Our starting design is an antibody Fv, and it sits with the loops of both chains against a DUF6194 family protein from Actinomycetes. Every structure and binding outcome here is computed, not measured.

The target: MTIVTKNYPGDESSRLERPDMFRVNIPAGKEAFIGWTGHAPGGPAGEDDPSVTDAVIAHPVYGSVGWLAVVNPGKRTGEATRELLRTACQRARARHERRHGA

The starting design: VH: QVQLVQSGGEVKKPGASVKVSCKASGYTFTRYAISWVRQAPGQGLEWMGWINPYSGRTNYEQKFQGRVTMTTDTSTGTAYMELRSLTSDDTAVYYCARGSGGSGPIIYSDDDVVWGQGTTVTVSS VL: DIQLTQSPDSLAVSLGERATINCKSSQSLNFGGIRLNGLAWYQQKPGQPPKLLIYWASKRASGVPDRFSGSGSGTDFTLTISSLQAEDVAVYYCQQYNRGKVTFGGGTKVDIK

Predicted complex (target, then binder):
Amino acid sequence: MTIVTKNYPGDESSRLERPDMFRVNIPAGKEAFIGWTGHAPGGPAGEDDPSVTDAVIAHPVYGSVGWLAVVNPGKRTGEATRELLRTACQRARARHERRHGA
Amino acid sequence: QVQLVQSGGEVKKPGASVKVSCKASGYTFTRYAISWVRQAPGQGLEWMGWINPYSGRTNYEQKFQGRVTMTTDTSTGTAYMELRSLTSDDTAVYYCARGSGGSGPIIYSDDDVVWGQGTTVTVSS
Amino acid sequence: DIQLTQSPDSLAVSLGERATINCKSSQSLNFGGIRLNGLAWYQQKPGQPPKLLIYWASKRASGVPDRFSGSGSGTDFTLTISSLQAEDVAVYYCQQYNRGKVTFGGGTKVDIK
Repeated sequence: MTIVTKNYPGDESSRLERPDMFRVNIPAGKEAFIGWTGHAPGGPAGEDDPSVTDAVIAHPVYGSVGWLAVVNPGKRTGEATRELLRTACQRARARHERRHGA
Repeated sequence: QVQLVQSGGEVKKPGASVKVSCKASGYTFTRYAISWVRQAPGQGLEWMGWINPYSGRTNYEQKFQGRVTMTTDTSTGTAYMELRSLTSDDTAVYYCARGSGGSGPIIYSDDDVVWGQGTTVTVSS
Repeated sequence: DIQLTQSPDSLAVSLGERATINCKSSQSLNFGGIRLNGLAWYQQKPGQPPKLLIYWASKRASGVPDRFSGSGSGTDFTLTISSLQAEDVAVYYCQQYNRGKVTFGGGTKVDIK
């Protein structure tokens, strides 16, 4: 998971140049991705406004590999964002334990 | 302040089409998906599908695939639902409803949800 | 794919008594990698559009009296009206909003006994 506070080359559509903007990027897994977007990774691109705040969307670049994103989580998505980050952390820990025998 | 105002009732013959409009006001139209829901007399609510006004992408319930077309006009903030090849089973009140943005019909908070007043469509010979 | 079965189809309850409406889903409504469930409850009176009562299974919408509560998780959900009032005579629907789709339950008509 990552938090970005500025645009990067090839990843500018969230318009993070606006004051006090940031985006939380969340690798929550295929099941979570389908639950929030209604389709599998690699499905239709560009369905959401990537600059919208306080909404869970497919990541504008890495949505094809199952990443979710939230620009400026707030009242609507704060709880969901924390939960999705927890899920992503648990998945990363579980992968590490399988590879290394925990 | 947020409103969805639908077009007036219609009477149609079997085999015709109907196109219902839903004029949105009081919010940024492209931020929220619009669902269409119908209710036959004395029956429950039936979801028909949704449209994302930002992308124009639709998701139709399987029962309506091939008979329904949902569109938007972002310059006027209006959503449309056209149902073709009408039968008497299509007699219903048709509602538009605003859901959250992003993935369509998700309810993040209570103020995401707004319903139009409904449009009665009667299909009779 | 997801089907919702409401029970009972109709219910008569004395004023001030508890009304309980069940909604059973054919699949888990655990939403998108979080501990919330994508289920809402609506109230509908004749000639009116539905009114949102509960979302995320248990969160009460603004302006909804606290005698309305939602509970449950996974596949089994309940709407409870703790002390039925005359204005609560209506049809109640559960609705799921998981995986980019919507399903409504068949409805439960609540009347005063």

Numbering runs sequentially along each chain. Antibody residues are labelled heavy or light; the others belong to the target.

Heavy CDR-H2 lies along an acidic loop, Glu47 to Asp49. CDR-H3 reaches Trp36 and Arg76, while light CDR-L1 lies against Trp36 and the helix bearing Glu83 and Thr87. This is our first baseline, and it stays until a step beats it.

## Step 1: Heavy 52 and 102

With heavy asparagine 52 to leucine and heavy glycine 102 to serine in place, predicted binding stays about level. The leucine trades a hydrogen bond to Glu47's backbone for simple contact, while the serine gains one to Val56's backbone. These may cancel out, and we keep neither.

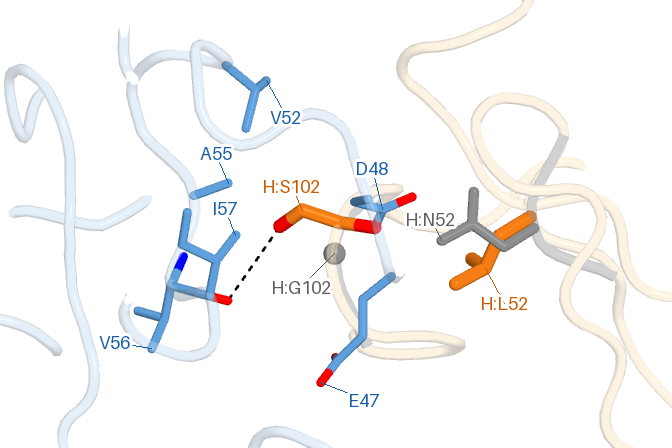
Heavy Leu52 and Ser102 with Glu47, Asp48 and Val56; old side chains are gray, new ones orange and target residues blue. The close-ups each come from a single predicted structure, whose polar contacts are dashed; the text counts only contacts that most of the models share.

## Step 2: Heavy 57 and 108

When heavy arginine 57 to glutamate and heavy tyrosine 108 to leucine are introduced, modelled binding is weakened. The arginine lay against Pro44 and formed a salt bridge with Glu47; glutamate loses both, and its charge likely suits this loop poorly. The leucine keeps Trp36 and Arg76 but drops Thr77 and a hydrogen bond to Val56.

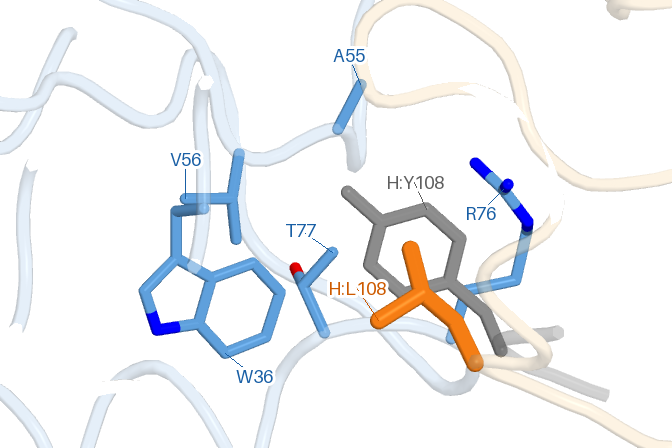
Heavy tyrosine 108 to leucine, with Trp36, Val56 and Arg76.

## Step 3: Heavy 32 and 100, light 34

The mutant combining heavy tyrosine 32 to glutamate, heavy serine 100 to tryptophan and light isoleucine 34 to tryptophan is predicted to bind less avidly than the baseline. The glutamate gains a salt bridge with Arg76, but heavy Trp100 finds no lasting partner. Light Trp34 swaps Trp36 and Glu83 for Ala32 and Thr87, and neighbouring light Gly32 loses its bond to Trp36, perhaps displaced by the bulk.

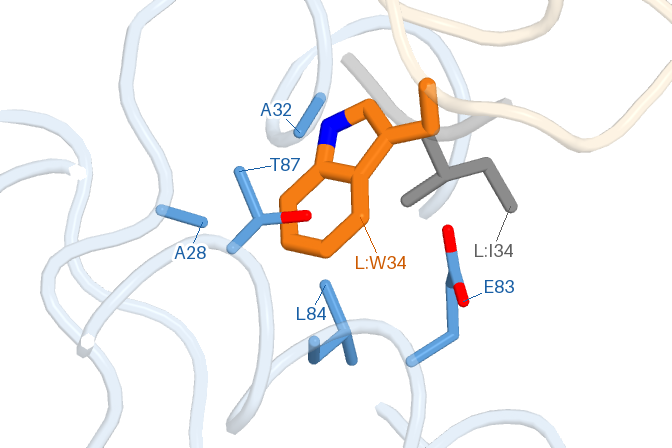
Light isoleucine 34 to tryptophan, with Ala32, Leu84 and Thr87, the old binder overlaid on the new pose.

## Step 4: Heavy 108, light 31

Predicted binding after heavy tyrosine 108 to glutamate and light phenylalanine 31 to histidine is weaker. The glutamate pairs with Arg76, and the histidine bonds to Gly35's backbone. Yet CDR-L1 loses backbone hydrogen bonds to Trp36, Glu83 and Thr87, which may outweigh those gains.

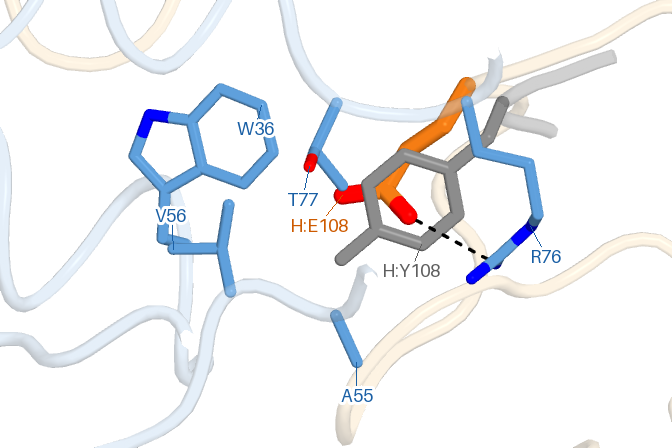
Heavy tyrosine 108 to glutamate, with Trp36 and Arg76.

## Step 5: Heavy 57, light 33 and 100

For the variant with heavy arginine 57 to valine, light glycine 33 to glutamine and light glycine 100 to threonine, modelled binding deteriorates. The glutamine adds contact with Glu31 and Ala32, the threonine with Gly38. Valine, however, misses Pro44 and only grazes Glu47, so it may be too short.

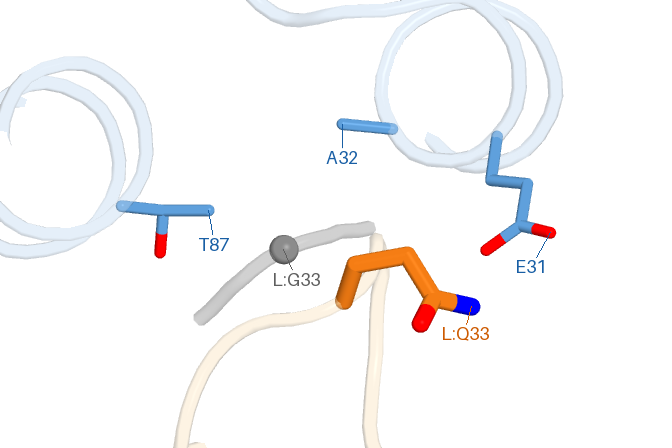
Light glycine 33 to glutamine, with Glu31, Ala32 and Thr87.

## Step 6: Heavy 108, light 31 and 34

With heavy tyrosine 108 to serine, light phenylalanine 31 to isoleucine and light isoleucine 34 to proline in place, predicted binding rises. The serine retains only Arg76, and the proline largely withdraws from the target. But the isoleucine rests against Gly35 and Trp36, bonding to Trp36 through its backbone, while light Gly32 switches its backbone bond from Trp36 to Thr87. CDR-L1 may simply sit better, though no single mutation can take the credit. All three enter the baseline.

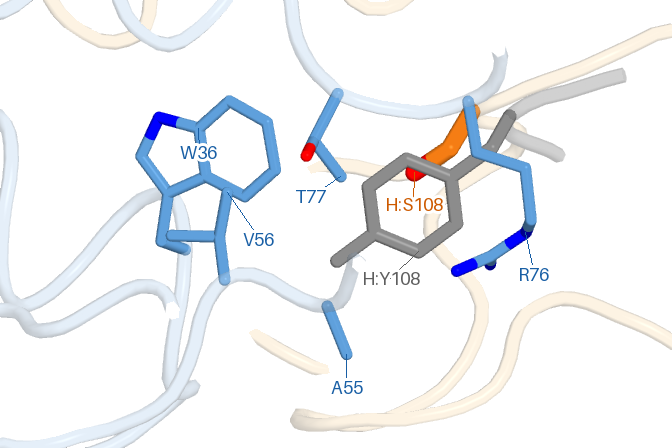
Heavy tyrosine 108 to serine, with Trp36, Arg76 and Thr77.

## Step 7: Heavy 32, light 32

When heavy tyrosine 32 to aspartate and light glycine 32 to asparagine enter this baseline, predicted binding is sharply weakened. The aspartate pairs with Arg76, but the asparagine bonds to Trp36 instead of Thr87. The pose moves, and light Ile31 and light Arg99 lose their backbone bonds to Trp36 and Gly35. Glycine may allow a loop shape that asparagine cannot.

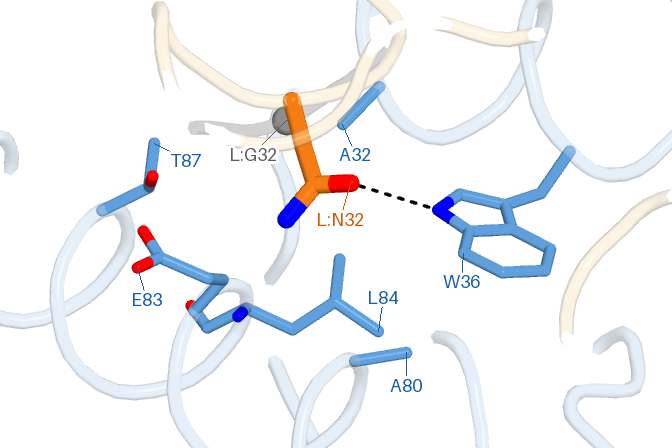
Light glycine 32 to asparagine, with Trp36 and Thr87.

## Step 8: Heavy 103 and 106, light 31

The mutant with heavy serine 103 to alanine, heavy isoleucine 106 to proline and light isoleucine 31 to valine is expected to bind far less avidly. Proline and valine preserve their predecessors' contacts around Trp36. Alanine loses the serine's contact with Thr37 and its hydrogen bonds to Asp48, a plausible cause, though proline could also strain CDR-H3.

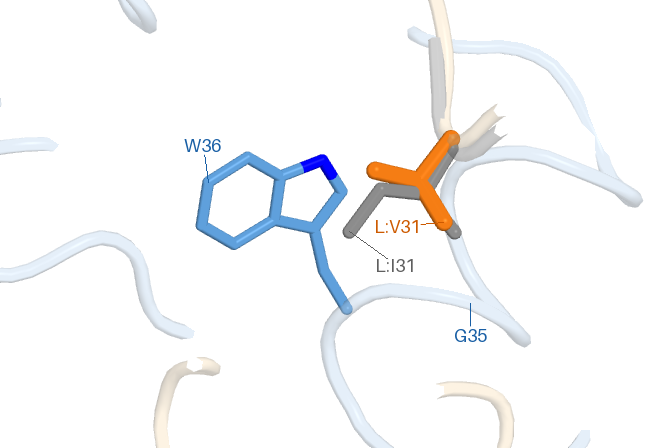
Light isoleucine 31 to valine, with Gly35 and Trp36.

## Step 9: Heavy 32 and 101

Computed binding after heavy tyrosine 32 to leucine and heavy glycine 101 to valine is weaker. Leucine skims Arg76 just as tyrosine did, and valine adds contact with Ala55 and Arg76. The contacts don't explain this one.

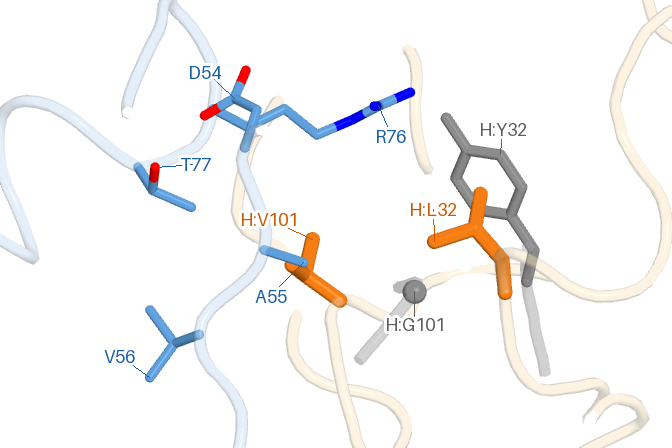
Heavy Leu32 and Val101, with Ala55 and Arg76.

## Step 10: Heavy 102, light 31

For the variant with heavy glycine 102 to glutamine and light isoleucine 31 to valine, binding is predicted to deteriorate. Valine again keeps the same partners, and glutamine reaches Asp48 and bonds to Asp49's backbone, so no lost contact accounts for it. The milder drop does suggest that step 8's heavy mutations mattered.

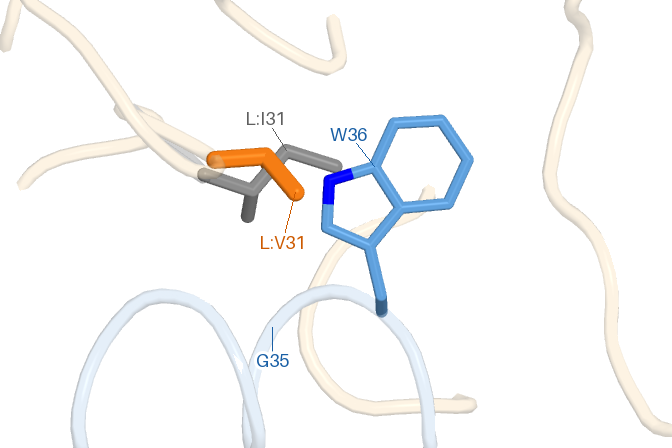
Light isoleucine 31 to valine, beside Gly35 and Trp36.

## Step 11: Heavy 54, light 98 and 99

With heavy tyrosine 54 to arginine, light asparagine 98 to tyrosine and light arginine 99 to tyrosine in place, modelled binding falls. The new arginine adds bonds to the backbone of Gly46 and Asp48, and light Tyr98 touches Gly35. But light 99 gives up its salt bridge with Glu31 and its backbone bond with Gly35, possibly the greater cost.

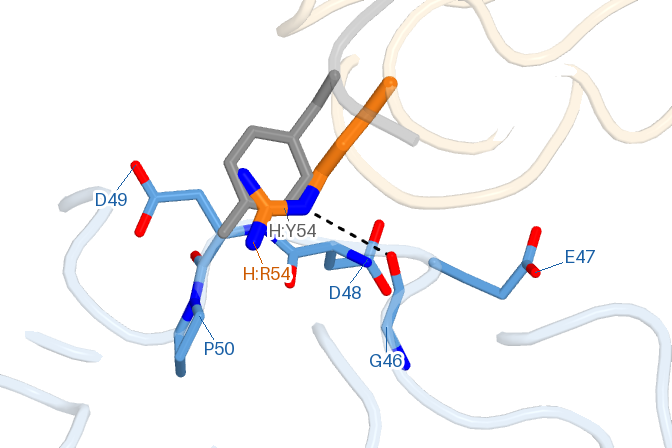
Heavy tyrosine 54 to arginine, with Gly46, Asp48 and Asp49.

## Step 12: Heavy 31 and 102

When heavy arginine 31 to tyrosine and heavy glycine 102 to valine are introduced, predicted binding is weakened. Tyrosine keeps Val52 and removes a positive charge near Arg76, but loses the hydrogen bond to Thr53's backbone. Valine meets Asp48, where a nonpolar side chain is probably a poor match.

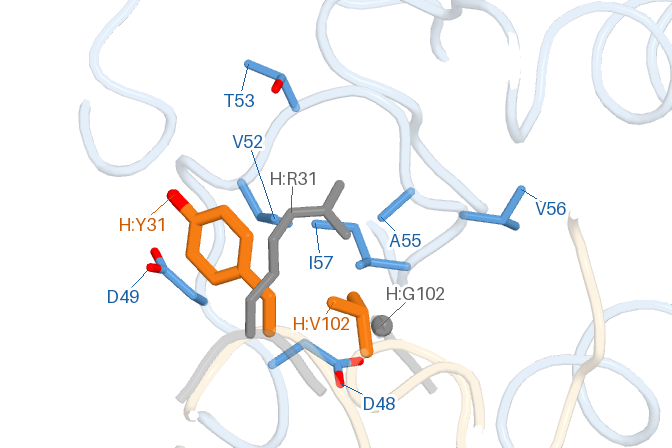
Heavy Tyr31 and Val102, with Asp48, Val52 and Thr53.

## Step 13: Light 32 and 33

The mutant with light glycine 32 to phenylalanine and light glycine 33 to threonine is predicted to bind much less avidly. Phenylalanine leaves Thr87 for Gly35 and Trp36, taking over the backbone bond that light Ile31 made, while threonine meets Glu83 and Leu84. As in step 7, replacing light Gly32 seems to unseat the loop.

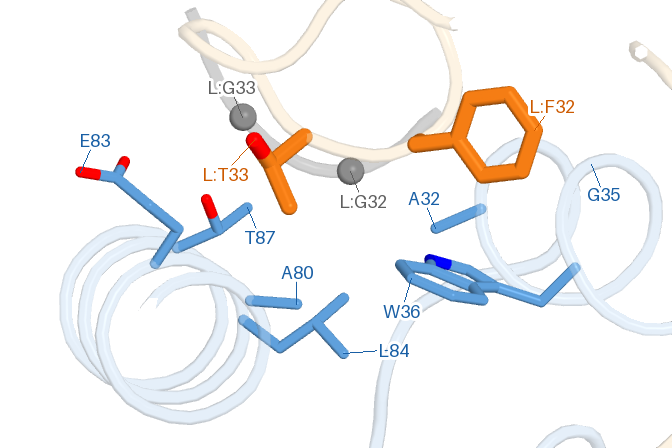
Light Phe32 and Thr33, with Gly35, Trp36, Glu83 and Leu84.

## Step 14: Heavy 101 and 106

Predicted binding after heavy glycine 101 to arginine and heavy isoleucine 106 to leucine is weaker. Leucine stays against Trp36. Arginine gains hydrogen bonds to Thr53 but brings positive charge beside Arg76. Since valine here also accompanied a decline, losing glycine's flexibility may matter too.

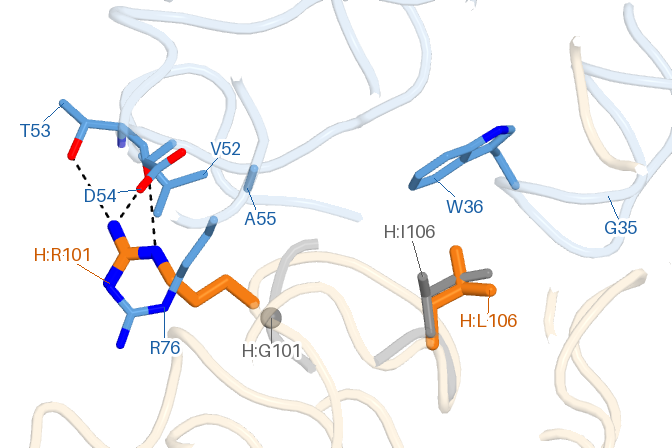
Heavy Arg101 and Leu106, with Trp36, Thr53 and Arg76.

## Step 15: Heavy 106, light 31 and 100

For the variant with heavy isoleucine 106 to leucine, light isoleucine 31 to serine and light glycine 100 to tyrosine, modelled binding deteriorates steeply. Tyrosine reaches Gly38, but leucine and serine both leave Trp36, the serine turning to Glu31. Light Arg99 also loses its Gly35 bond. Stripping nonpolar cover from Trp36 is a likely cause.

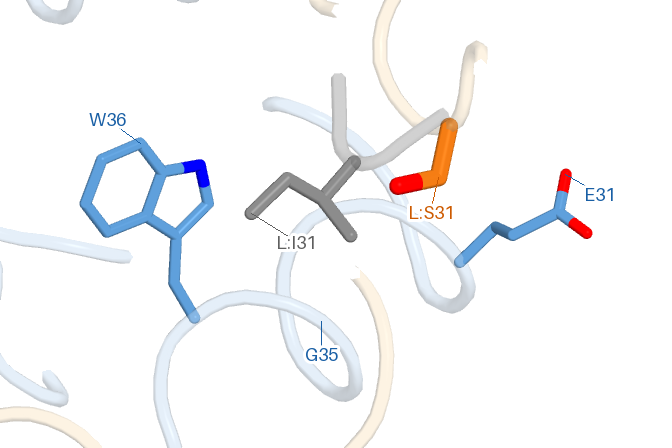
Light isoleucine 31 to serine, with Glu31, Gly35 and Trp36.

## Step 16: Heavy 52, 54 and 108

With heavy asparagine 52 to isoleucine, heavy tyrosine 54 to leucine and heavy serine 108 to threonine in place, predicted binding falls. Isoleucine touches Glu47 without the old hydrogen bond, leucine keeps Asp48 and Asp49, and threonine moves from Arg76 to Trp36. The acidic loop may be short of polar partners.

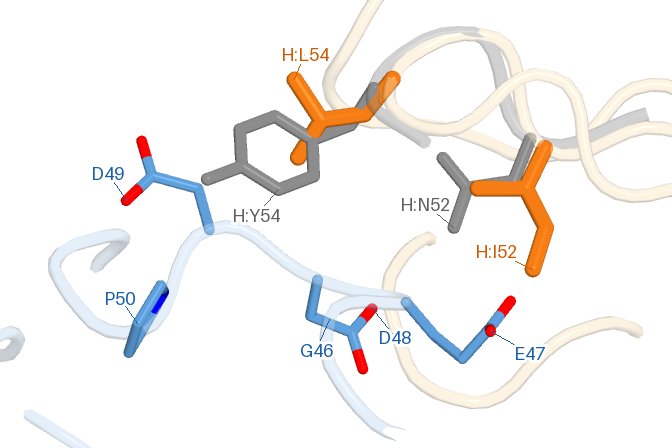
Heavy Ile52 and Leu54, with Glu47, Asp48 and Asp49.

## Step 17: Heavy 52 and 57

When heavy asparagine 52 to lysine and heavy arginine 57 to phenylalanine are introduced, predicted binding is improved. Lysine replaces a hydrogen bond with salt bridges to Glu47 and Asp48. Phenylalanine gives up arginine's salt bridge but still covers Pro44 and Glu47, as glutamate and valine did not. The pair seems to divide the work, one supplying charge and the other surface. We keep both.

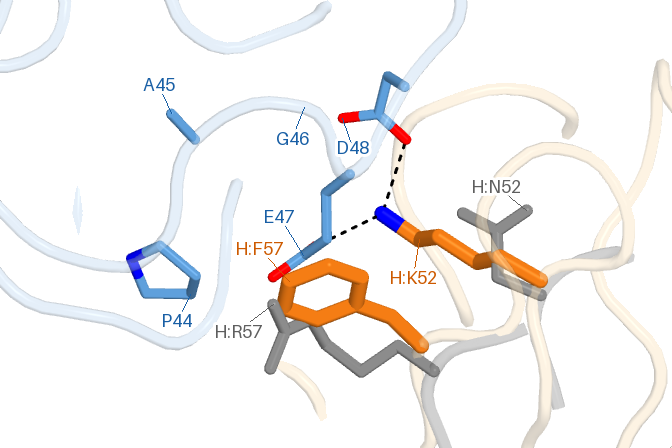
Heavy Lys52 and Phe57, with Pro44, Glu47 and Asp48.

## What the target wants

The best design combines steps 6 and 17. It is predicted to bind better than the start, with a confidently modelled interface.

Its sequence: VH: QVQLVQSGGEVKKPGASVKVSCKASGYTFTRYAISWVRQAPGQGLEWMGWIKPYSGFTNYEQKFQGRVTMTTDTSTGTAYMELRSLTSDDTAVYYCARGSGGSGPIISSDDDVVWGQGTTVTVSS VL: DIQLTQSPDSLAVSLGERATINCKSSQSLNIGGPRLNGLAWYQQKPGQPPKLLIYWASKRASGVPDRFSGSGSGTDFTLTISSLQAEDVAVYYCQQYNRGKVTFGGGTKVDIK

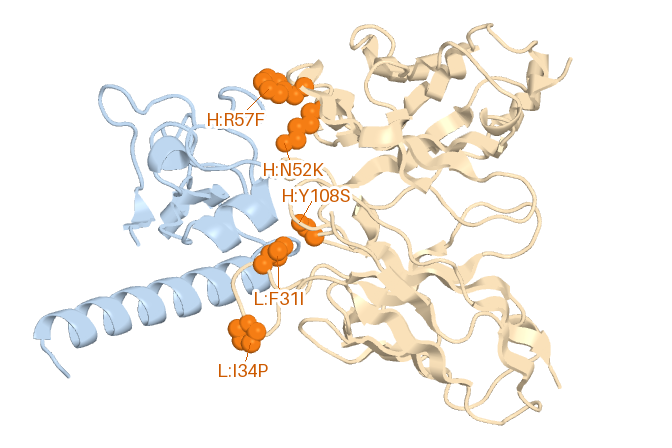
The final complex, target pale blue and binder pale orange, with changed side chains as orange spheres.

Most mutations came in groups, so these lessons are inferences. At the acidic loop, the predictions favor a positive charge at heavy 52 and a large side chain at heavy 57 that reaches Pro44. Around Trp36, they favor nonpolar cover from light Ile31 and heavy Ile106, with a small, polar serine nearby at heavy 103.

They also favor preserving the backbone bonds from light Ile31 to Trp36, light Gly32 to Thr87 and light Arg99 to Gly35. Salt bridges complete the interface: heavy Asp111 and Asp112 with Arg76, light Arg35 with Glu83, and light Lys59 with Glu79.

The predictions argue against replacing light Gly32, adding bulk at heavy 101 or 102, or uncovering Trp36. And an extra contact is not enough by itself: every variant that aimed a new acid at Arg76 gained its salt bridge, yet is predicted to bind more weakly.